Fitting a minibinder to a helix and a strand of acylphosphatase

A tyrosine, with its broad ring and hydrogen-bonding hydroxyl, sits on a helix of acylphosphatase from Pseudovibrio stylochi. That helix and a nearby strand form the site for a 66-residue minibinder. All structures and binding changes here are computed predictions, unconfirmed by measurement.

Target: MQAERISISGRVQGVGYRYWFMTQAVRLGLRGWVKNCADGRVEAAIAGPKDACQKMIEAAYVGPRFARVSAIEKLGVINLPEACSQAKDGFQIVG

Starting binder: MESLKELKEKILEAAKKGEKIIKVKLGELNALKEPDDVYEILEYLADNGIEVKSLYVKDDTLYIVV

Folding the sequences together gives this model.
């Protein structure tokens, strides 16, 4: 399963961003993961229909109440592991 | 139909009892149509020391993995 990998910069750690991201992704029927990076960024991989992925990126610029997103960069396409592609794997927080 | 407050408390109690996967029928949430409800549940759990690792949907049921 192919996924779009993105990098999210700004005030995005410690403000509920990963939970918010995961909630939106599940609502849009997306699979994948989201994590905090040591440098203060959030990274995510999203897999699903092209329209749903675009909506996820638009939502990611908004974020939850206390987030302040300054940039979102597309990092390219990756393959999700088979374990991430099943219904019960859903959308995960991996760090 | 439970209020969001009652549902949040029920989910927290289940997590505190050691349930690793908590199931919520979508009819109890207006759920996935109103992302704020699910987000409020996750924040409520976090405020009470319960981290959510993943979410998934199957057969009208939201699965909260802790």
């Amino acid at each position: 399963m192919q996924a779009e990998r993105i990098s999210i910069s700004g005030r995005v750690q410690g403000v509920g961003y990963r939970y918010w991201f995961m909630t939106q992704a599940v609502r849009l029927g997306l699979r994948g993961w989201v994590k905090n990076c040591a440098d203060g960024r959030v990274e995510a991989a999203i897999a699903g229909p092209k329209d749903a992925c675009q909506k996820m990126i638009e939502a990611a610029y908004v974020g939850p109440r206390f987030a302040r997103v300054s940039a979102i960069e597309k990092l390219g396409v990756i393959n999700l592991p088979e374990a991430c592609s099943q219904a019960k794997d859903g959308f995960q927080i991996v760090g | 139909m439970e209020s969001l407050k009652e549902l949040k408390e029920k989910i927290l109690e289940a997590a505190k009892k050691g349930e690793k996967i908590i199931k919520v029928k979508l009819g109890e949430l207006n759920a996935l149509k109103e992302p704020d409800d699910v987000y409020e549940i996750l924040e409520y759990l976090a405020d009470n020391g319960i981290e959510v690792k993943s979410l998934y949907v199957k057969d009208d049921t939201l699965y909260i993995v802790v």

The tyrosine is the target's Tyr19. The binder lays its third helix against it and pairs its second strand with the target's Phe91 and Ile93. Every replacement is in the binder, and each variant is compared with the baseline, the best design so far.

What happens with valine 52 to isoleucine and tyrosine 56 to asparagine? Val52 touches the target's Tyr19 and hydrogen-bonds to it through the backbone, while Tyr56 rests on the target's Lys88.

Result: Predicted affinity is much lower, with no reliable binding pose. Extra bulk at 52 or the missing ring at 56 could be responsible.

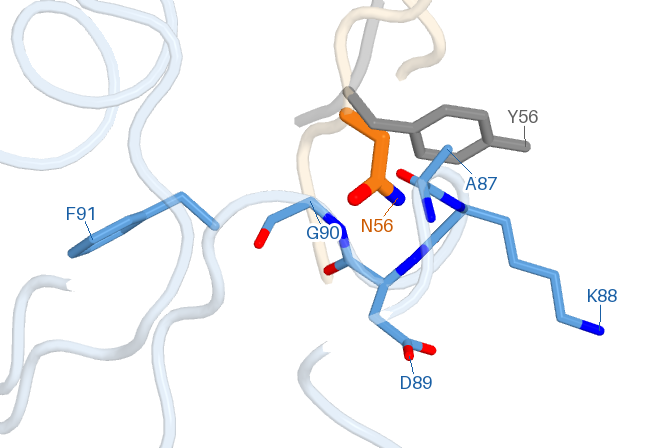
Tyrosine 56 to asparagine, overlaid on the baseline pose near target Lys88 and Phe91, with old side chains gray, new ones orange and target residues blue. Dashes in these pictures mark polar contacts in a single prediction; the discussion ignores those that don't recur across predictions.

How about glutamate 40 to lysine and leucine 42 to valine? Glu40 has no lasting target contact, and Leu42 leans on the target's Tyr19.

Result: The pair is expected to help and becomes the baseline. Lys40 stays off the interface, while Val42 touches both Tyr19 and Thr23 of the target. The binder's Tyr39 and Leu55 also reach Thr23, and Val52 gains the target's Met22 while losing its hydrogen bond. Valine may let the helices settle closer, though its effect is not isolated.

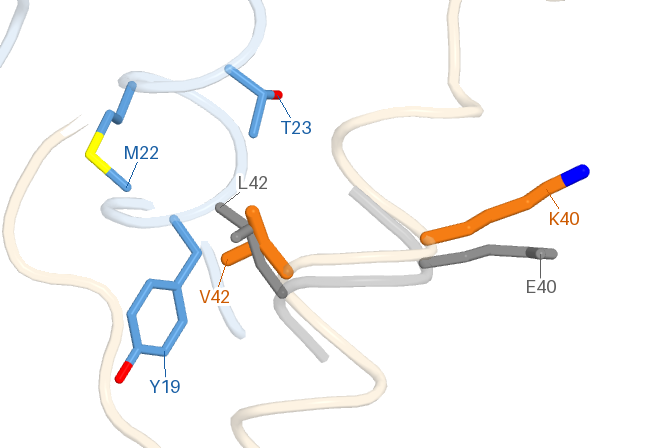
Leucine 42 to valine and glutamate 40 to lysine, with target Tyr19, Met22 and Thr23.

What of serine 3 to threonine, glutamate 43 to lysine and glutamate 51 to aspartate? Only Glu51 meets the target, grazing Tyr19.

Result: Predicted affinity rises, and all three carry forward. Asp51 hydrogen-bonds to Tyr19, and the binder's Pro35 now touches the target's Arg27. The shorter acid plausibly sits better against the hydroxyl, although Thr3 and Lys43 could contribute without direct contact.

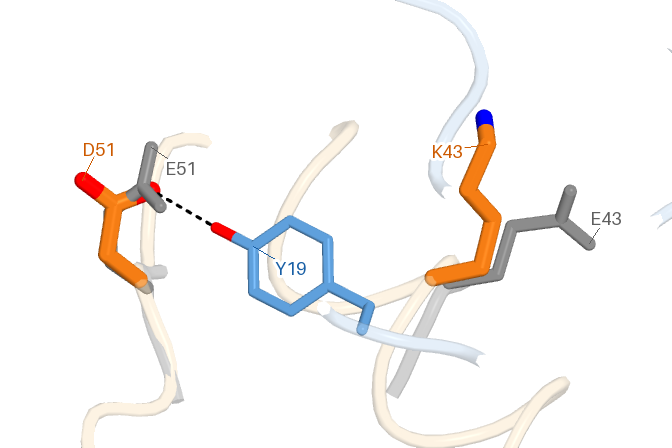
Glutamate 51 to aspartate and glutamate 43 to lysine, with target Tyr19.

How do valine 38 to proline and lysine 58 to arginine fare? Val38 rests on the target's Thr23, and Lys58 lies near the like charge of its Lys88.

Result: They are expected to hurt and are dropped. Pro38 touches Thr23 and Arg27, but Pro35 loses Arg27, and Arg58 makes no lasting contact. Proline, lacking a backbone NH, may distort the binder's helix.

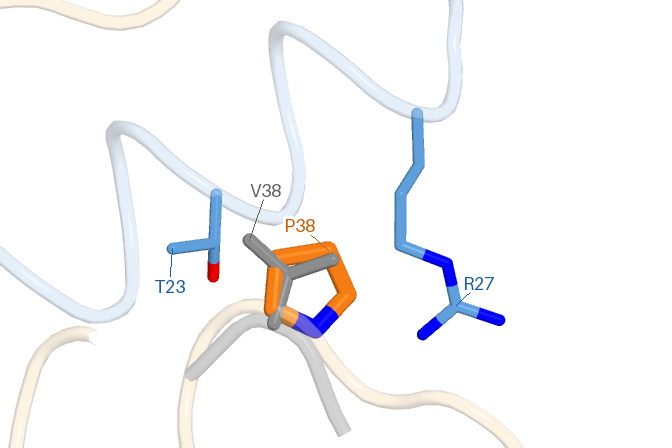
Valine 38 to proline, with target Thr23 and Arg27.

What about lysine 53 to aspartate with leucine 55 to phenylalanine? Lys53 pairs backbones with the target's Ile93. Leu55 does so with Phe91, while its side chain nestles against the target's Met22, Thr23 and Val26.

Result: Predicted affinity falls sharply, and no dependable pose emerges. The ring may not fit leucine's space, and aspartate is a poor strand former.

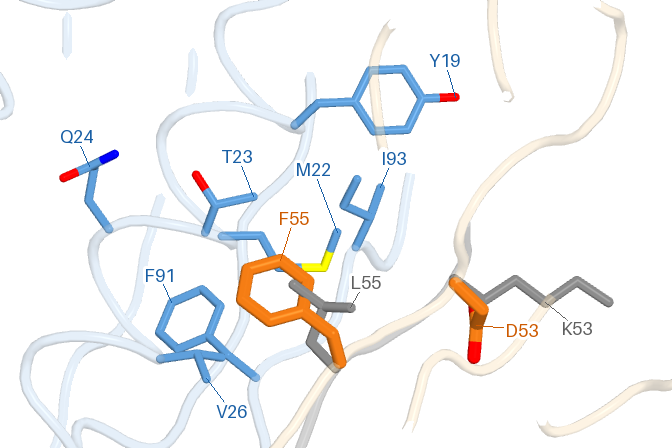
Leucine 55 to phenylalanine and lysine 53 to aspartate, overlaid on the baseline pose by target Met22, Val26, Phe91 and Ile93.

And lysine 53 to leucine with leucine 55 to proline, at the same strand-pairing positions?

Result: This is expected to hurt badly, leaving the pose uncertain. Proline cannot donate a backbone hydrogen bond, so it probably disrupts pairing with the target's Phe91.

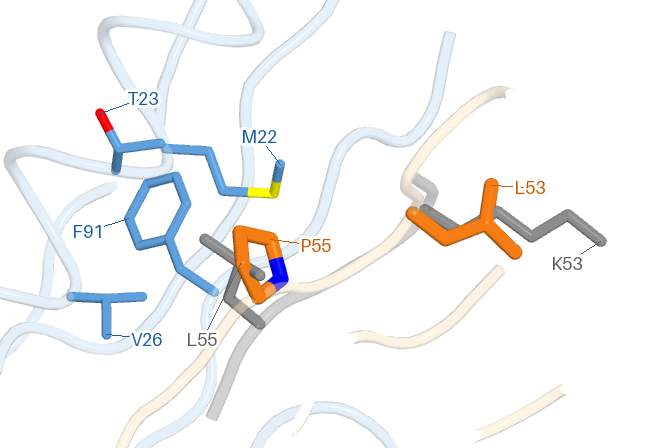
Leucine 55 to proline and lysine 53 to leucine, overlaid on the baseline pose by target Met22, Val26 and Phe91.

What comes of tyrosine 39 to leucine, valine 57 to histidine and lysine 58 to aspartate? Tyr39 spans the target's Tyr19, Trp20, Thr23 and Pro64. Val57 brushes its Val26 and Asp89, and Lys58 neighbors its Lys88.

Result: Predicted affinity is far lower, without a trustworthy pose. Leucine probably covers less of the aromatic patch, but either strand replacement could share the blame.

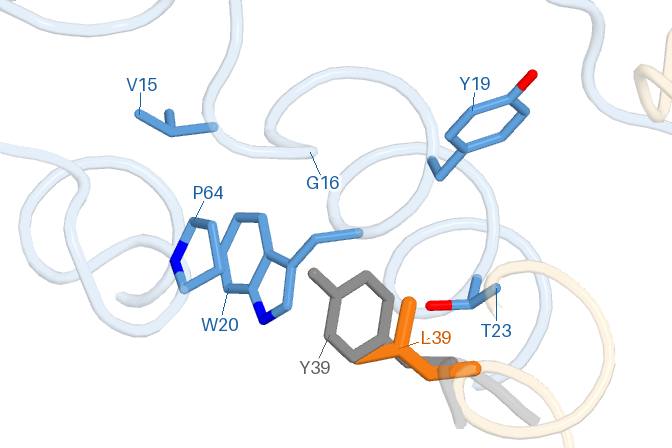
Tyrosine 39 to leucine, with target Tyr19, Trp20, Thr23 and Pro64.

How does the strand respond to lysine 53 to arginine, serine 54 to threonine and leucine 55 to tyrosine? Ser54 touches the target's Gln92, between the binder's backbone-pairing residues.

Result: The trio is expected to hurt greatly, and no pose is convincing. The first two replacements are conservative, so suspicion falls on the bulky ring at 55.

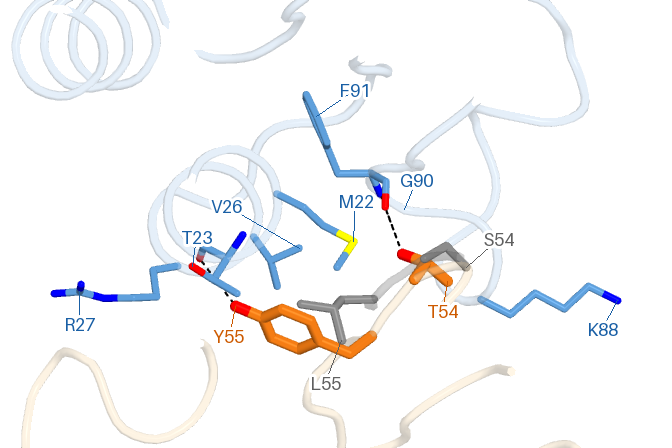
Leucine 55 to tyrosine and serine 54 to threonine, with target Met22, Thr23, Val26 and Phe91.

What do glutamate 2 to isoleucine and leucine 26 to lysine do? Neither Glu2, near the binder's start, nor Leu26, in its second helix, holds a target contact.

Result: Predicted affinity is higher, making this the baseline. Both positions remain off the interface, yet the binder's Asp36 gains hydrogen bonds to the target's Trp20 and Gln24. The contacts do not explain how these replacements bring that about.

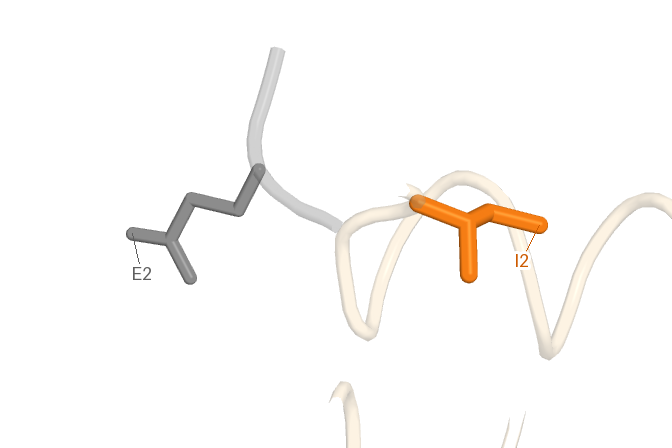
Glutamate 2 to isoleucine, with the old binder overlaid on the new pose and no target residue close enough to draw.

What about tyrosine 39 to phenylalanine, alanine 46 to glutamate and leucine 62 to alanine? Tyr39 covers the patch around the target's Trp20, Ala46 touches its Tyr19, and Leu62 skims its Val26.

Result: Predicted affinity drops steeply, with no settled pose. Glutamate may crowd Tyr19, though the lost hydroxyl or a loosened binder core could also matter.

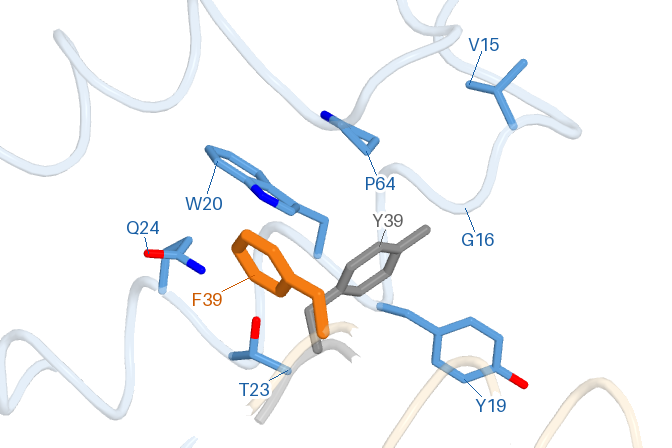
Tyrosine 39 to phenylalanine, overlaid on the baseline pose by target Tyr19, Trp20 and Pro64.

How do glycine 49 to asparagine, valine 52 to phenylalanine and leucine 55 to phenylalanine fare? Gly49 has no steady contact, while Val52 and Leu55 share the target's Met22.

Result: They are expected to hurt severely, and the binder finds no reliable placement. The added rings may overfill the space around Met22.

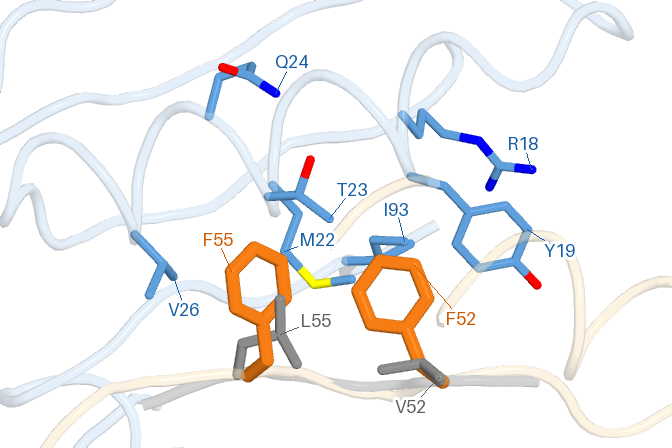
Leucine 55 and valine 52 to phenylalanine, overlaid on the baseline pose by target Tyr19, Met22 and Val26.

What if valine 52 to isoleucine accompanies lysine 53 to aspartate? The old residues meet the target's Met22 and Ile93, respectively.

Result: Predicted affinity is much lower, and the pose is unresolved. Both replacements appeared in earlier losing variants, but never alone, so either could be unsettling the start of the strand.

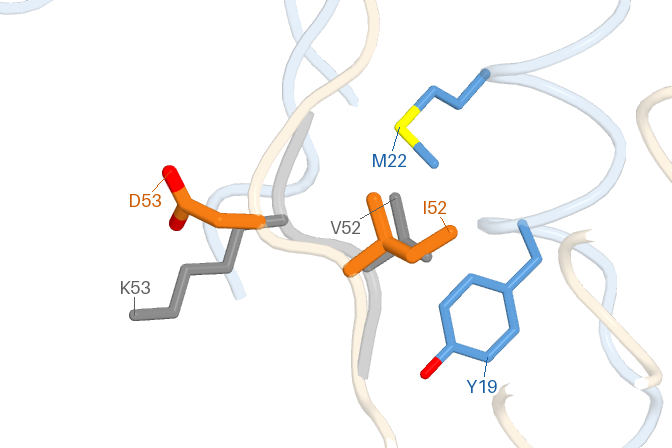
Lysine 53 to aspartate and valine 52 to isoleucine, overlaid on the baseline pose by target Tyr19 and Met22.

What follows from aspartate 36 to asparagine with leucine 55 to phenylalanine? Asp36 hydrogen-bonds to the target's Trp20 and Gln24, and Leu55 sits against its Met22, Thr23 and Val26.

Result: The combination is expected to hurt heavily, with no credible pose. Phe55 recurs among losing variants, suggesting a poor fit, though neutralizing Asp36 may also cost something.

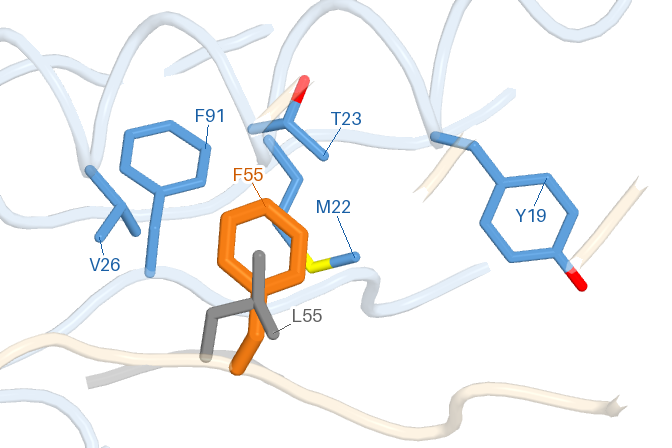
Leucine 55 to phenylalanine, overlaid on the baseline pose by target Met22, Thr23, Val26 and Phe91.

How about valine 52 to glycine and lysine 53 to arginine? Val52 touches the target's Met22, and Lys53 pairs with its Ile93.

Result: Predicted affinity is far lower, and no pose is dependable. Glycine removes a greasy side chain and loosens the backbone. With larger residues also losing here, valine's size may matter.

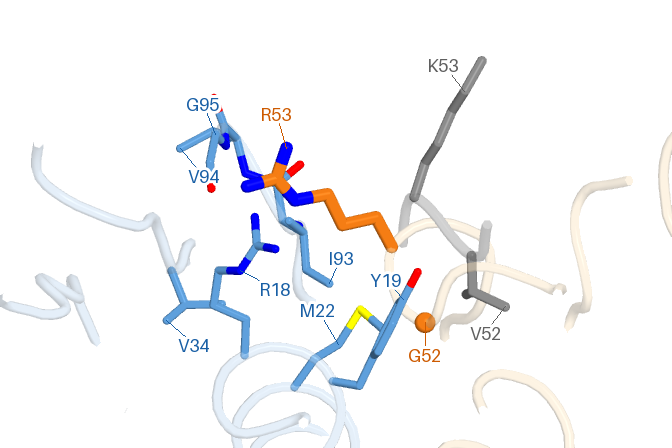
Lysine 53 to arginine and valine 52 to glycine, overlaid on the baseline pose by target Tyr19, Met22 and Ile93.

What of aspartate 36 to glutamate, tyrosine 39 to phenylalanine and valine 42 to leucine? These helix residues together meet the target's Tyr19, Trp20, Thr23, Gln24 and Pro64.

Result: Though chemically modest, the set is expected to hurt badly and yields no clear pose. Longer side chains at 36 and 42 may spoil the spacing between helices, or Tyr39's hydroxyl may be missed.

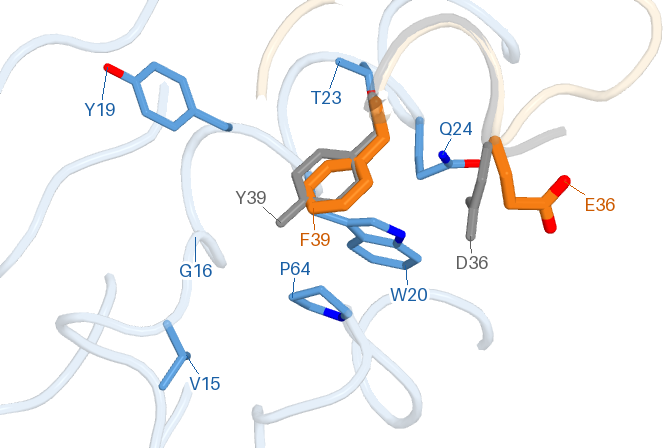
Tyrosine 39 to phenylalanine and aspartate 36 to glutamate, overlaid on the baseline pose by target Trp20, Gln24 and Pro64.

What happens with aspartate 36 to tyrosine and tyrosine 39 to glutamate? Both old residues contact the target's Trp20, by hydrogen bonding and packing respectively.

Result: Predicted affinity is much lower, and the binder adopts a different pose. Tyr36 touches the target's Val15 and Phe66, while Glu39 rests on its Gly14 and Gly16 and hydrogen-bonds to the backbone of Val15 and Gly16. These contacts apparently cannot replace the original fit.

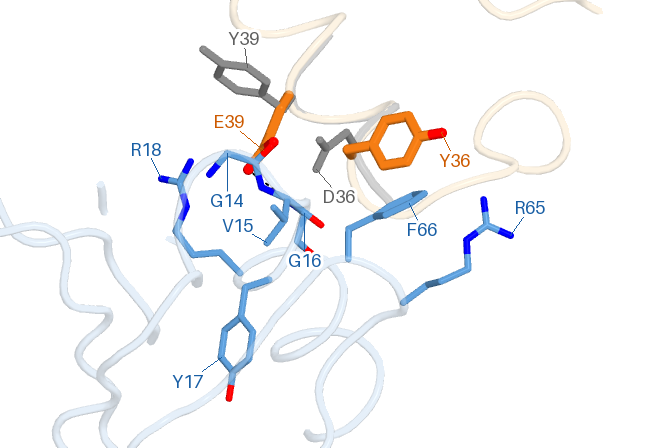
Aspartate 36 to tyrosine and tyrosine 39 to glutamate, with the old binder overlaid on the new pose by target Gly14, Val15, Gly16 and Phe66.

How do valine 42 to alanine, aspartate 51 to tyrosine and serine 54 to alanine fare? Val42 touches the target's Tyr19 and Thr23, Asp51 hydrogen-bonds to Tyr19, and Ser54 meets its Gln92.

Result: Predicted affinity falls a long way, with no reliable pose. Reduced packing and the loss of the acid beside Tyr19 are plausible causes.

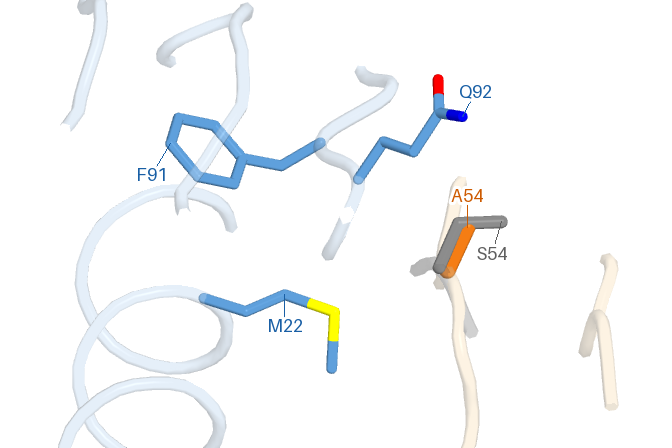
Serine 54 to alanine, with target Met22, Phe91 and Gln92.

The best design is therefore the baseline carrying Ile2, Thr3, Lys26, Lys40, Val42, Lys43 and Asp51. Its predicted affinity is far higher than the starting binder's, and its interface is modelled with confidence.

Final binder: MITLKELKEKILEAAKKGEKIIKVKKGELNALKEPDDVYKIVKYLADNGIDVKSLYVKDDTLYIVV

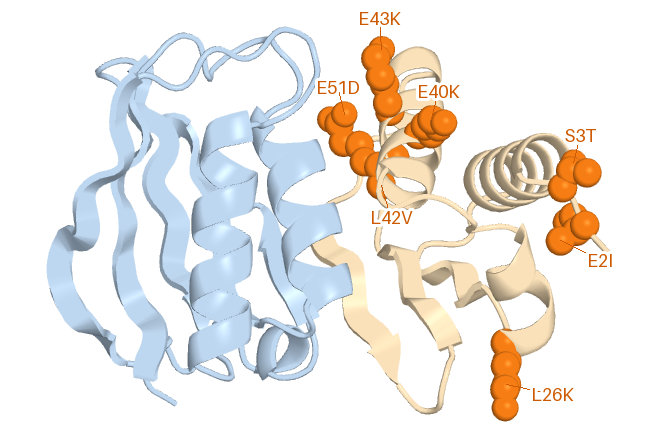
The final complex, with the target pale blue, the binder pale orange and side chains that differ from the start as orange spheres.

For this target, the predictions favor a snug cover over its helix. On the binder, that means tyrosine at 39 across the target's Tyr19, Trp20, Thr23 and Pro64, with compact nonpolar residues nearby: Val38, Val42 and Ala46. Short acids suit the edges, with Asp51 bonding to the target's Tyr19 and Asp36 to its Trp20 and Gln24. The backbone of the binder's Pro35 also bonds to Gln24.

They also favor an intact binder strand from Lys53 through Ser54 to Leu55, paired with the target's Phe91 and Ile93, with valine at 52 and leucine at 55 against the target's Met22. They argue against rings at 52 or 55, proline at 38 or 55, and replacing Asp36 or Tyr39. Because every variant combines replacements, these preferences remain inferences about individual positions.